Engineer: An arginine on one of the target's helices meets acidic, aliphatic and aromatic side chains of the binder all at once. The target is a DUF4440 domain-containing protein from Alphaproteobacteria, with this sequence: MKQDLELIRGLEEELFKPSVRASPEALDRLLADGFVEFGRSGGVYEKAAVIRSLVGDSSEQRDVPAARDFVLRSLADDVVLLTYLSFRVANGREERHTLRSSIWRFIDGRWQMVFHQGTPAGPQT

The 64-residue minibinder starts as: DDDDEDEYDDFPLGARRRRRGRKLTKEEEEEEREIDRRLLAWFRRNIKRNREGYRQFLRYLRRR

Folding the sequences together gives this model.
Amino acid sequence: MKQDLELIRGLEEELFKPSVRASPEALDRLLADGFVEFGRSGGVYEKAAVIRSLVGDSSEQRDVPAARDFVLRSLADDVVLLTYLSFRVANGREERHTLRSSIWRFIDGRWQMVFHQGTPAGPQT
Amino acid sequence: DDDDEDEYDDFPLGARRRRRGRKLTKEEEEEEREIDRRLLAWFRRNIKRNREGYRQFLRYLRRR
């Protein structure tokens, strides 16, 4: 299996796409069965709840999130940590900076996300 | 309080969480039920591949 920043970043960026976020099938392939998210607001979500949230949200127009400063770190032959900064752009400015980490694991011949978390970069109020 | 209700609890990035505590319109309630029905059907069709996802979704529905 390859541990390549552009490969893993590409998989992460698939999850930004409205078409992927609307598809239980696509989400199911990208998220491992034991997937857990610690949301930026402090919630804890399992895979099914995350799929439900994304599919339920997909019927609205949405700003596509942006991201930069991707770094890939090898944790094991089949496990990588991807970190990056996410944000939205409004009025030419980056807003709602969030430090993100994702753990991807090579399972059943493909990379699957096993963990994601977001931490607000700065005050949330 | 609006820390959890009005904030984006986004996975992965930017998914807008429906605001907790806000009263839904009747149309919004029906949309929520339709999404739940659609996903329940999807998890049932895929149970051989994803039994844990089906169990998680049933647990999610019971807690609503």

How do they fit together?

Analyst: That arginine is the target's R52. The binder's two helices gather around it, while a long binder loop reaches a hydrophobic pocket and a basic patch. Every structure and binding effect here is computed, with no experimental measurement behind it. Edited positions are the binder's, their contact partners are the target's, and the parent sequence is the best design so far.

Engineer: The first step is E to R at position 7 and Y to R at position 8, in the loop. Both graze S41, and Y8 also brushes R40 and R96. Is the complex more or less stable?

Analyst: Less stable, by prediction. R7 still grazes S41, R8 sits near R96, and the binder's D10 loses its salt bridge to R100. Positive charge probably suits this basic patch poorly.

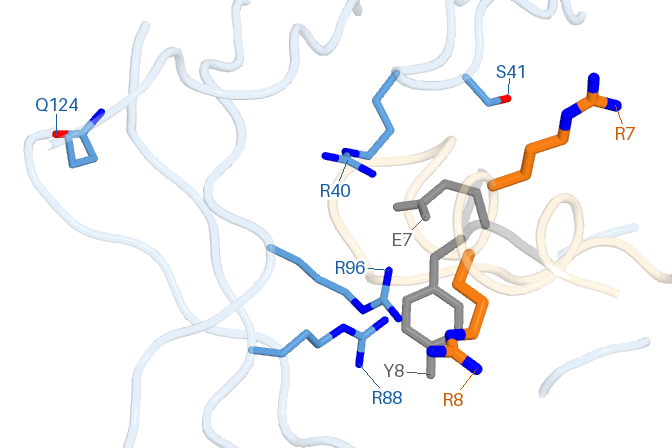
Positions 7 and 8 as arginines near target R40, S41 and R96, with old side chains gray, new ones orange and target residues blue. Each close-up shows one of several predicted models, with close polar atoms joined by dashes; the text goes by what most predictions agree on, which may be fewer bonds.

Engineer: Next come D to I at position 9 and D to Q at position 36. D9 hydrogen-bonds to Y45 and the R40 backbone; D36, in the first helix, pairs with R52. How is the favourability of binding affected?

Analyst: It is predicted to drop sharply, and no reliable pose emerges. Isoleucine cannot make those side-chain bonds and glutamine lacks the charge, so either could be responsible.

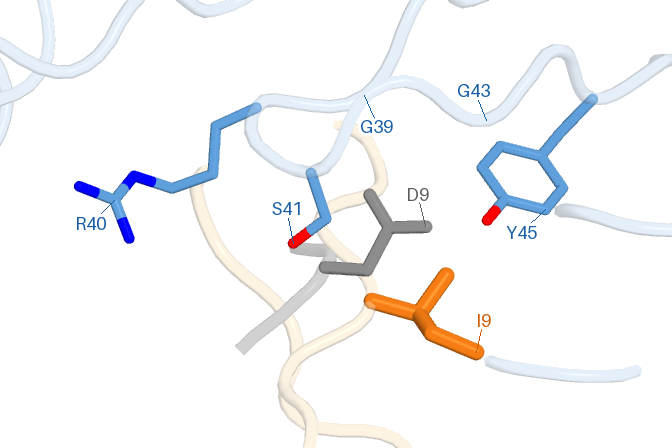
D to I at position 9, with target G39, R40 and Y45.

Engineer: Take D to E at position 10 and E to R at position 32. The old residues form salt bridges with R100 and R52, respectively. How does affinity compare with the parent sequence?

Analyst: Predicted affinity falls far short, and the placement is uncertain. Position 10 keeps its charge, so the reversal beside R52 is the likelier cause, though unproven.

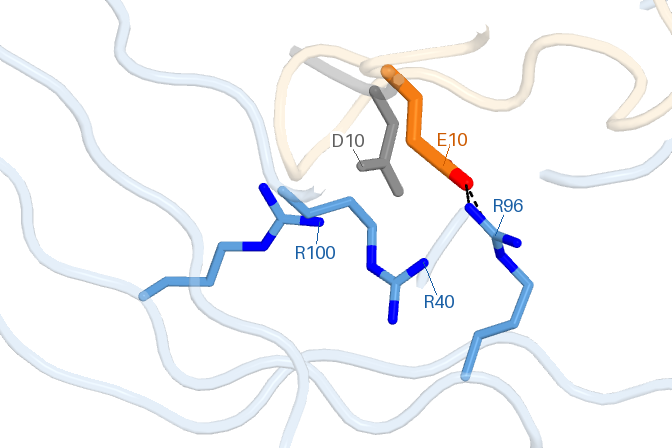
D to E at position 10, with target R40, R96 and R100.

Engineer: Now A to P at position 15 and Q to E at position 56. A15 skims R21, L54 and D57; Q56, in the second helix, rests on E46 and A48 and bonds to the K47 and A48 backbone. Does binding rise?

Analyst: No, computed binding falls steeply, with no trustworthy arrangement. Proline may constrain the loop, while glutamate cannot donate hydrogen bonds and may repel E46.

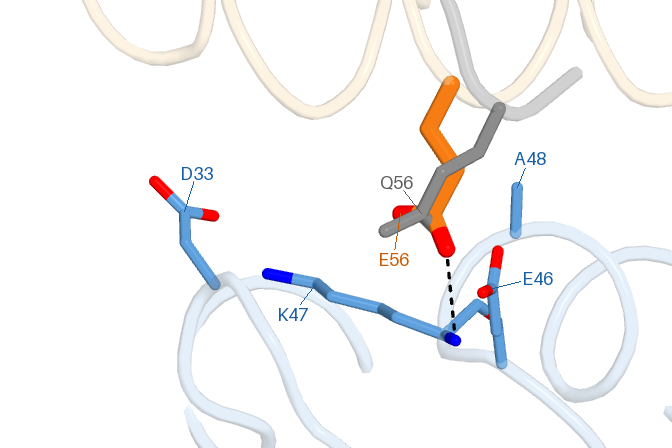
Q to E at position 56, with target E46, K47 and A48.

Engineer: What happens with D to E at position 10 and W to R at position 42? D10 pairs with R100, and W42, in the first helix, lies against P24, E25 and D28.

Analyst: Modelled binding deteriorates greatly, and the pose is unresolved. Losing the ring over P24 could explain it, but both variants with glutamate at position 10 fare badly, so that edit is also suspect.

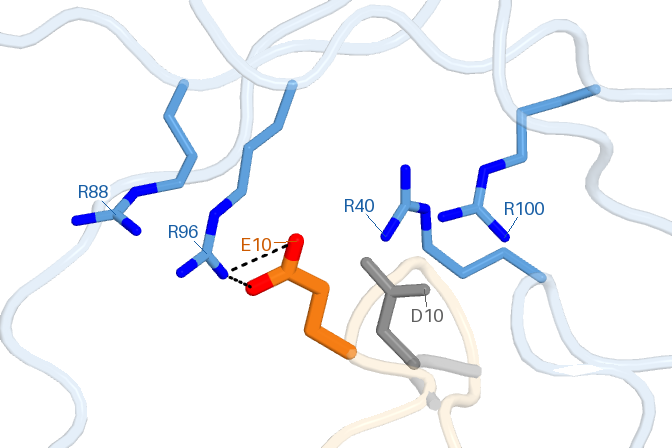
D to E at position 10, with target R40, R88, R96 and R100.

Engineer: Consider F to E at position 11 and W to Y at position 42. F11 fills the pocket around L31, F35, V50, L54 and M113, and W42 covers P24, E25 and D28. A colleague expects weaker binding. Is that so?

Analyst: No, predicted binding is stronger, and this becomes the parent sequence. Y42 keeps the packing and adds a hydrogen bond to D28. The pose shifts: E11 only grazes Y45, the binder's L13 takes over part of the pocket, and its D10 pairs with R96. The rearranged loop may compensate for the lost phenylalanine, but neither edit can be credited alone.

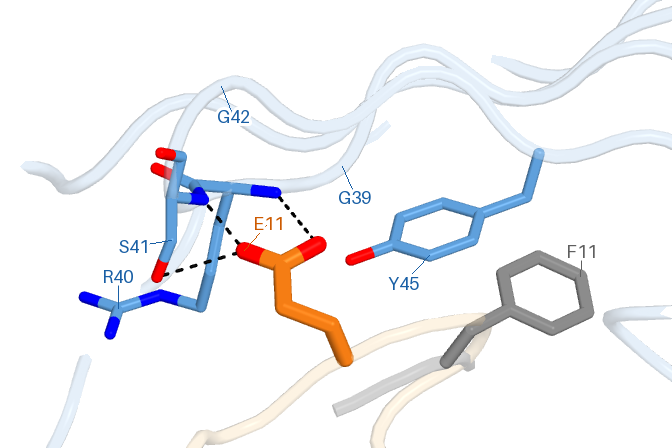
F to E at position 11 near target G39, R40 and Y45, with the old binder laid onto the new pose.

Engineer: Then E to Q at position 5 and L to R at position 13. E5 has no lasting contact; L13 touches V50, L54 and H116, its backbone bonding to R21 and E37. Is the complex more or less stable?

Analyst: Much less stable in the model. The pose moves, Q5 brushes R88, and R13 makes just a backbone bond to S53. The hydrophobic pocket probably excludes the charge.

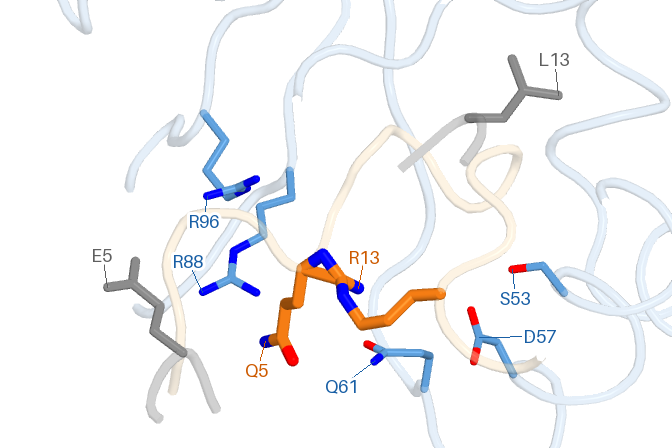
L to R at position 13 and E to Q at position 5 near target S53, D57 and R88, with the old binder laid onto the new pose.

Engineer: How does favourability respond to E to K at position 32 and Q to G at position 56? E32 pairs with R52, and Q56 holds the stretch from E46 to A48.

Analyst: The computed favourability goes down greatly. The binder shifts, K32 finds no stable partner, and G56 only skims R52. Charge reversal beside R52 again looks costly, and glycine may also loosen the helix.

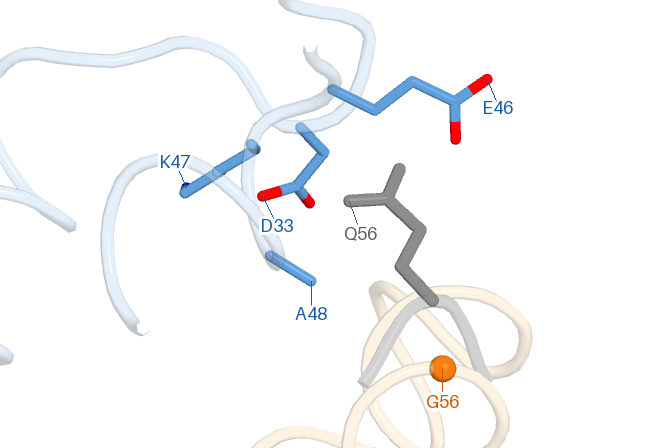
Q to G at position 56, with target E46, K47 and A48.

Engineer: How does the variant with Y to F at position 8 and L to F at position 39 compare? Y8 now hydrogen-bonds to E60, and L39, in the first helix, nestles among P24, R52 and V55.

Analyst: Its predicted affinity is far below the parent sequence's. F8 loses that bond and merely grazes R96. F39 adds I51 to its contacts, but the binder's Y42 stops packing against D28. The larger ring may crowd its neighbour, or the missing hydroxyl may matter.

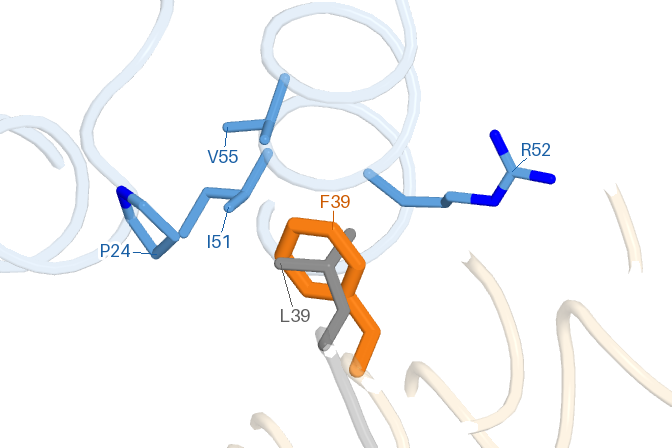
L to F at position 39, with target P24, I51, R52 and V55.

Engineer: Does binding rise after L to N at position 13 and Y to E at position 60? L13 occupies the pocket, and Y60, in the second helix, leans on R52.

Analyst: No, it is predicted to fall heavily, without a dependable pose. Both edits swap a packing side chain for a more polar one, so lost nonpolar contact is a plausible cause.

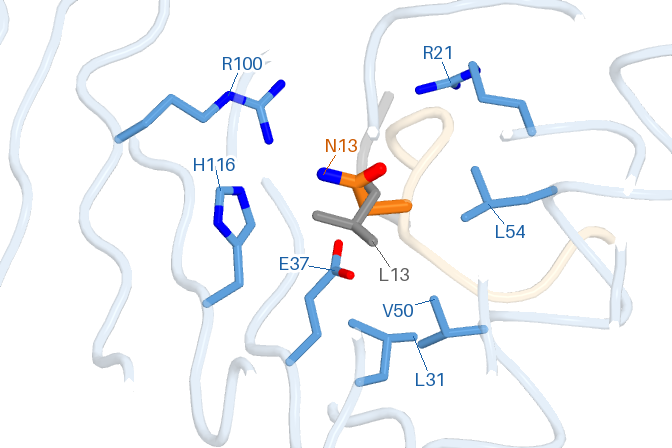
L to N at position 13, with target L31, V50, L54 and H116.

Engineer: What happens with F to R at position 43 and E to W at position 52? F43, in the first helix, touches A48; the binder's E52, in the second, has no steady partner.

Analyst: Binding is expected to deteriorate severely, and the model cannot place the binder with confidence. Arginine may suit the small nonpolar A48 poorly, or either edit may disturb the binder's fold.

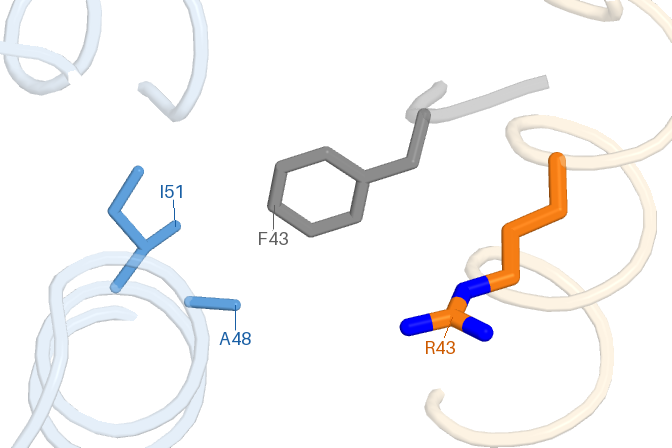
F to R at position 43 near target A48 and I51, with the variant laid onto the earlier design's pose.

Engineer: Next are L to F at position 13 and F to L at position 57. L13 sits in the pocket, and F57, in the second helix, contacts A48 and R52. Is my colleague right to expect weaker binding?

Analyst: Yes, much weaker by prediction. F13 reaches L15, F16, M113 and H116 and keeps the backbone bonds, while L57 hardly meets A48 or R52. That suggests position 57 as the cause, though this pair cannot establish it.

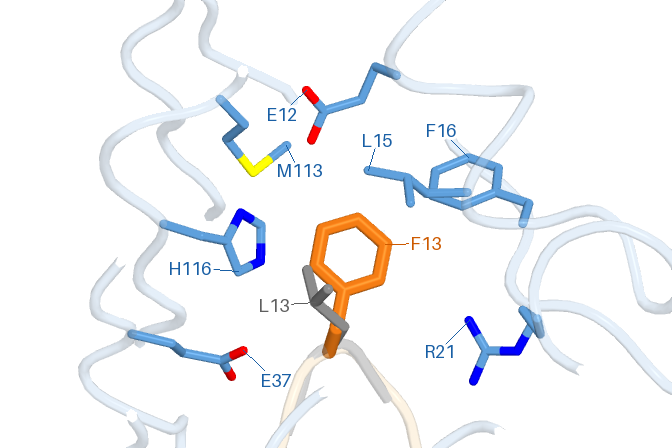
L to F at position 13, with target L15, F16, M113 and H116.

Engineer: With D to N at position 36 and F to Y at position 57, is the complex more or less stable? D36 pairs with R52, and F57 lies against A48 and R52.

Analyst: Far less stable, as computed, with no settled pose. Asparagine gives up the salt bridge, and the tyrosine hydroxyl may fit poorly. Their effects cannot be separated.

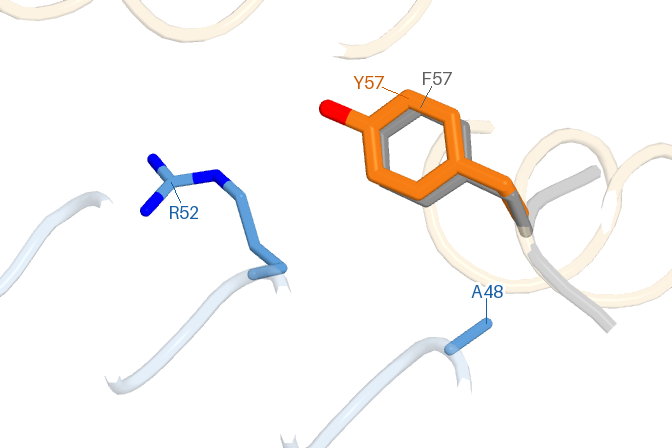
F to Y at position 57, with target A48 and R52.

Engineer: How is favourability affected by D to S at position 1 and L to F at position 13? D1 makes no regular contact, and L13 touches V50, L54 and H116.

Analyst: It is predicted to be about unchanged, so the parent sequence stays. S1 remains free, and F13 again reaches L15, F16, M113 and H116. The pocket apparently tolerates phenylalanine, which points to leucine at position 57 as the earlier problem.

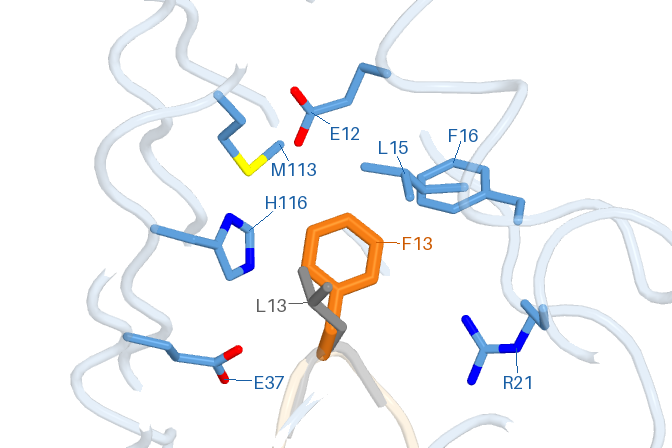
L to F at position 13, with target L15, F16, M113 and H116.

Engineer: How does affinity compare after L to M at position 13 and Q to N at position 56? L13 is in the pocket, and Q56 grips the stretch from E46 to A48.

Analyst: The variant is predicted to outperform the parent sequence and replaces it. M13 keeps leucine's contacts and adds L15, F35 and M113, while the binder's E11 gains a bond to the G43 backbone. N56 only brushes A48. Flexible methionine plausibly fills the pocket better, although the edits are not tested separately.

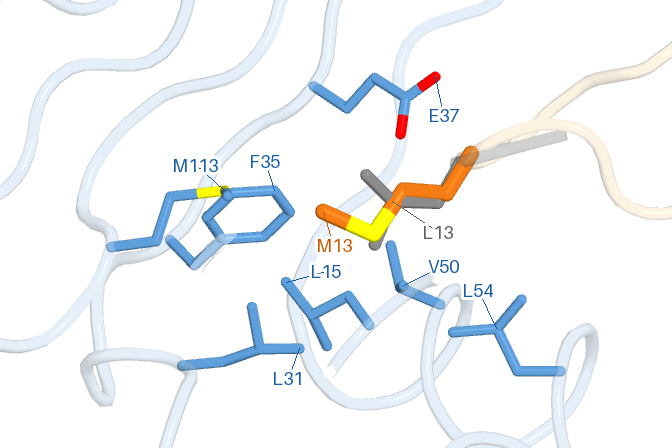
L to M at position 13, with target L15, F35, V50, L54 and M113.

Engineer: Does binding rise with P to G at position 12 and N to E at position 56? P12 rests on Y45, V50 and S53, and N56 grazes A48.

Analyst: No, modelled binding drops a long way. G12 trades that packing for a backbone bond to E37, and the binder's D10 and E11 lose contacts. E56 touches A48 but sits near the like-charged E46. A slacker loop and repulsion could both contribute.

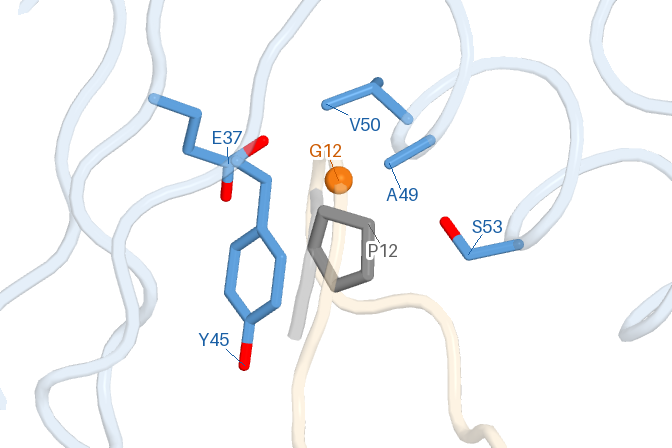
P to G at position 12, with target E37, Y45, V50 and S53.

Engineer: What happens with E to N at position 11 and R to H at position 49? E11 now bonds to Y45 and the backbone of R40, S41 and G43; R49, in the first helix, pairs with D28.

Analyst: Predicted binding deteriorates. N11 only skims E37 and Y45, and H49 has no persistent contact. Both are shorter and largely uncharged, which probably costs them their partners.

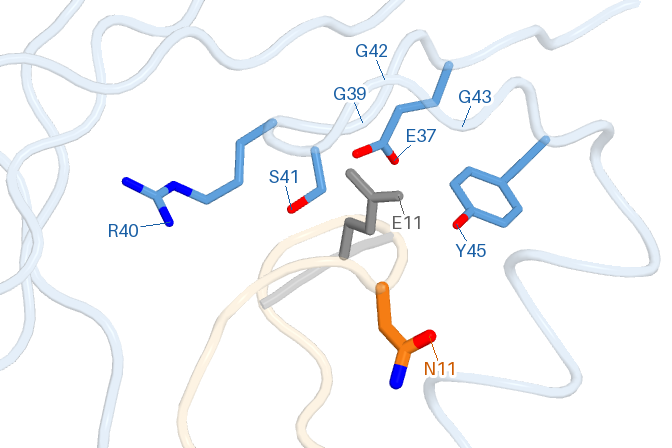
E to N at position 11, with target R40, S41, G43 and Y45.

Engineer: Take Y to L at position 8 and F to I at position 57. Y8 now just brushes R96, and F57 only grazes A48 and R52. My colleague expects poorer binding. Do you agree?

Analyst: Yes, the prediction is far poorer. L8 skims S41 and R96, I57 packs against A48, and the binder's L39 loses I51. These small contact changes do not explain so large a drop.

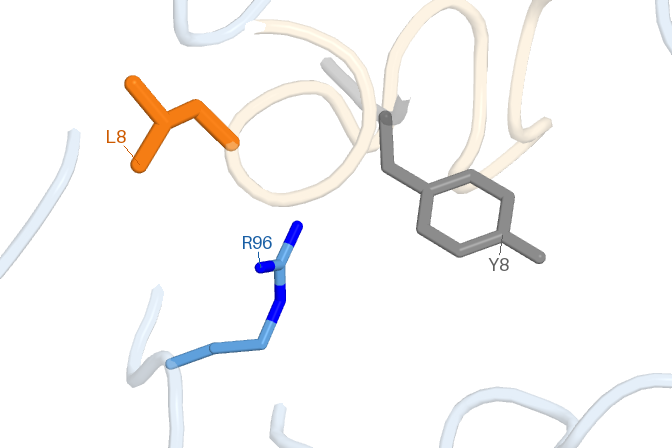
Y to L at position 8 near target R96, with the old binder laid onto the new pose.

Engineer: Is the complex more or less stable with Y to F at position 42 and R to E at position 49? Y42 hydrogen-bonds to D28, and R49 forms a salt bridge with it.

Analyst: Much less stable, by prediction. F42 keeps the packing but not the bond, E49 has no steady partner, and the binder's E11 loses backbone bonds to R40 and S41. Removing both interactions with D28 is the likely cause.

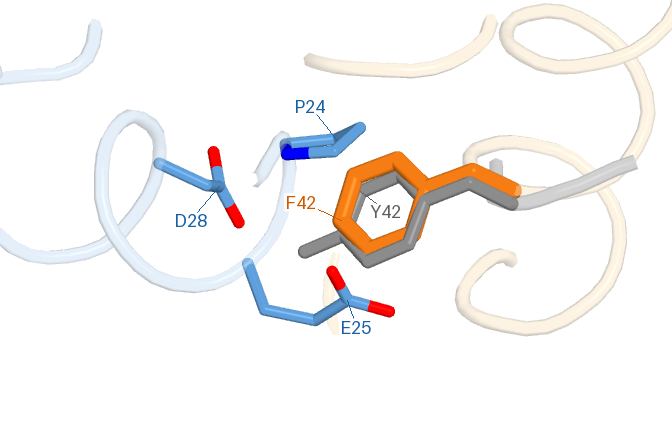
Y to F at position 42, with target P24, E25 and D28.

Engineer: Which design comes out best overall?

Analyst: The one carrying F to E at position 11, L to M at position 13, W to Y at position 42 and Q to N at position 56. Its interface is confidently modelled, and its predicted binding is far better than at the start. Its sequence is: DDDDEDEYDDEPMGARRRRRGRKLTKEEEEEEREIDRRLLAYFRRNIKRNREGYRNFLRYLRRR

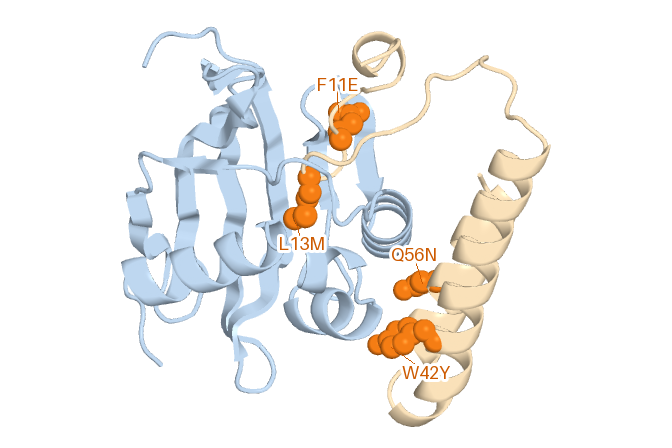
The final complex, with the target pale blue, the binder pale orange and side chains that differ from the start as orange spheres.

Engineer: What does this target want from a binder?

Analyst: Most edits come in inseparable pairs, so these are tendencies. In the binder's loop, the predictions favor a hydrophobic residue at position 13 for the pocket, with methionine in the best design and phenylalanine about level with leucine. They also favor proline at 12 against Y45 and V50, glutamate at 11 bonding to the backbone around R40, and aspartate at 10 facing R88 and R96.

On the binder's helices, they favor acids at 32 and 36 to pair with the target's R52, with I35, L39 and Y60 packed around it. The target's D28 is best served by tyrosine at 42, arginine at 49 and asparagine at 50.

The predictions argue against polar or charged residues at 13, positive charge near the target's arginines, and glutamate at 49 or 56 beside its acids. They also caution against replacing the binder's Y8, F43 or F57, since every variant that does so fares worse despite their modest contacts.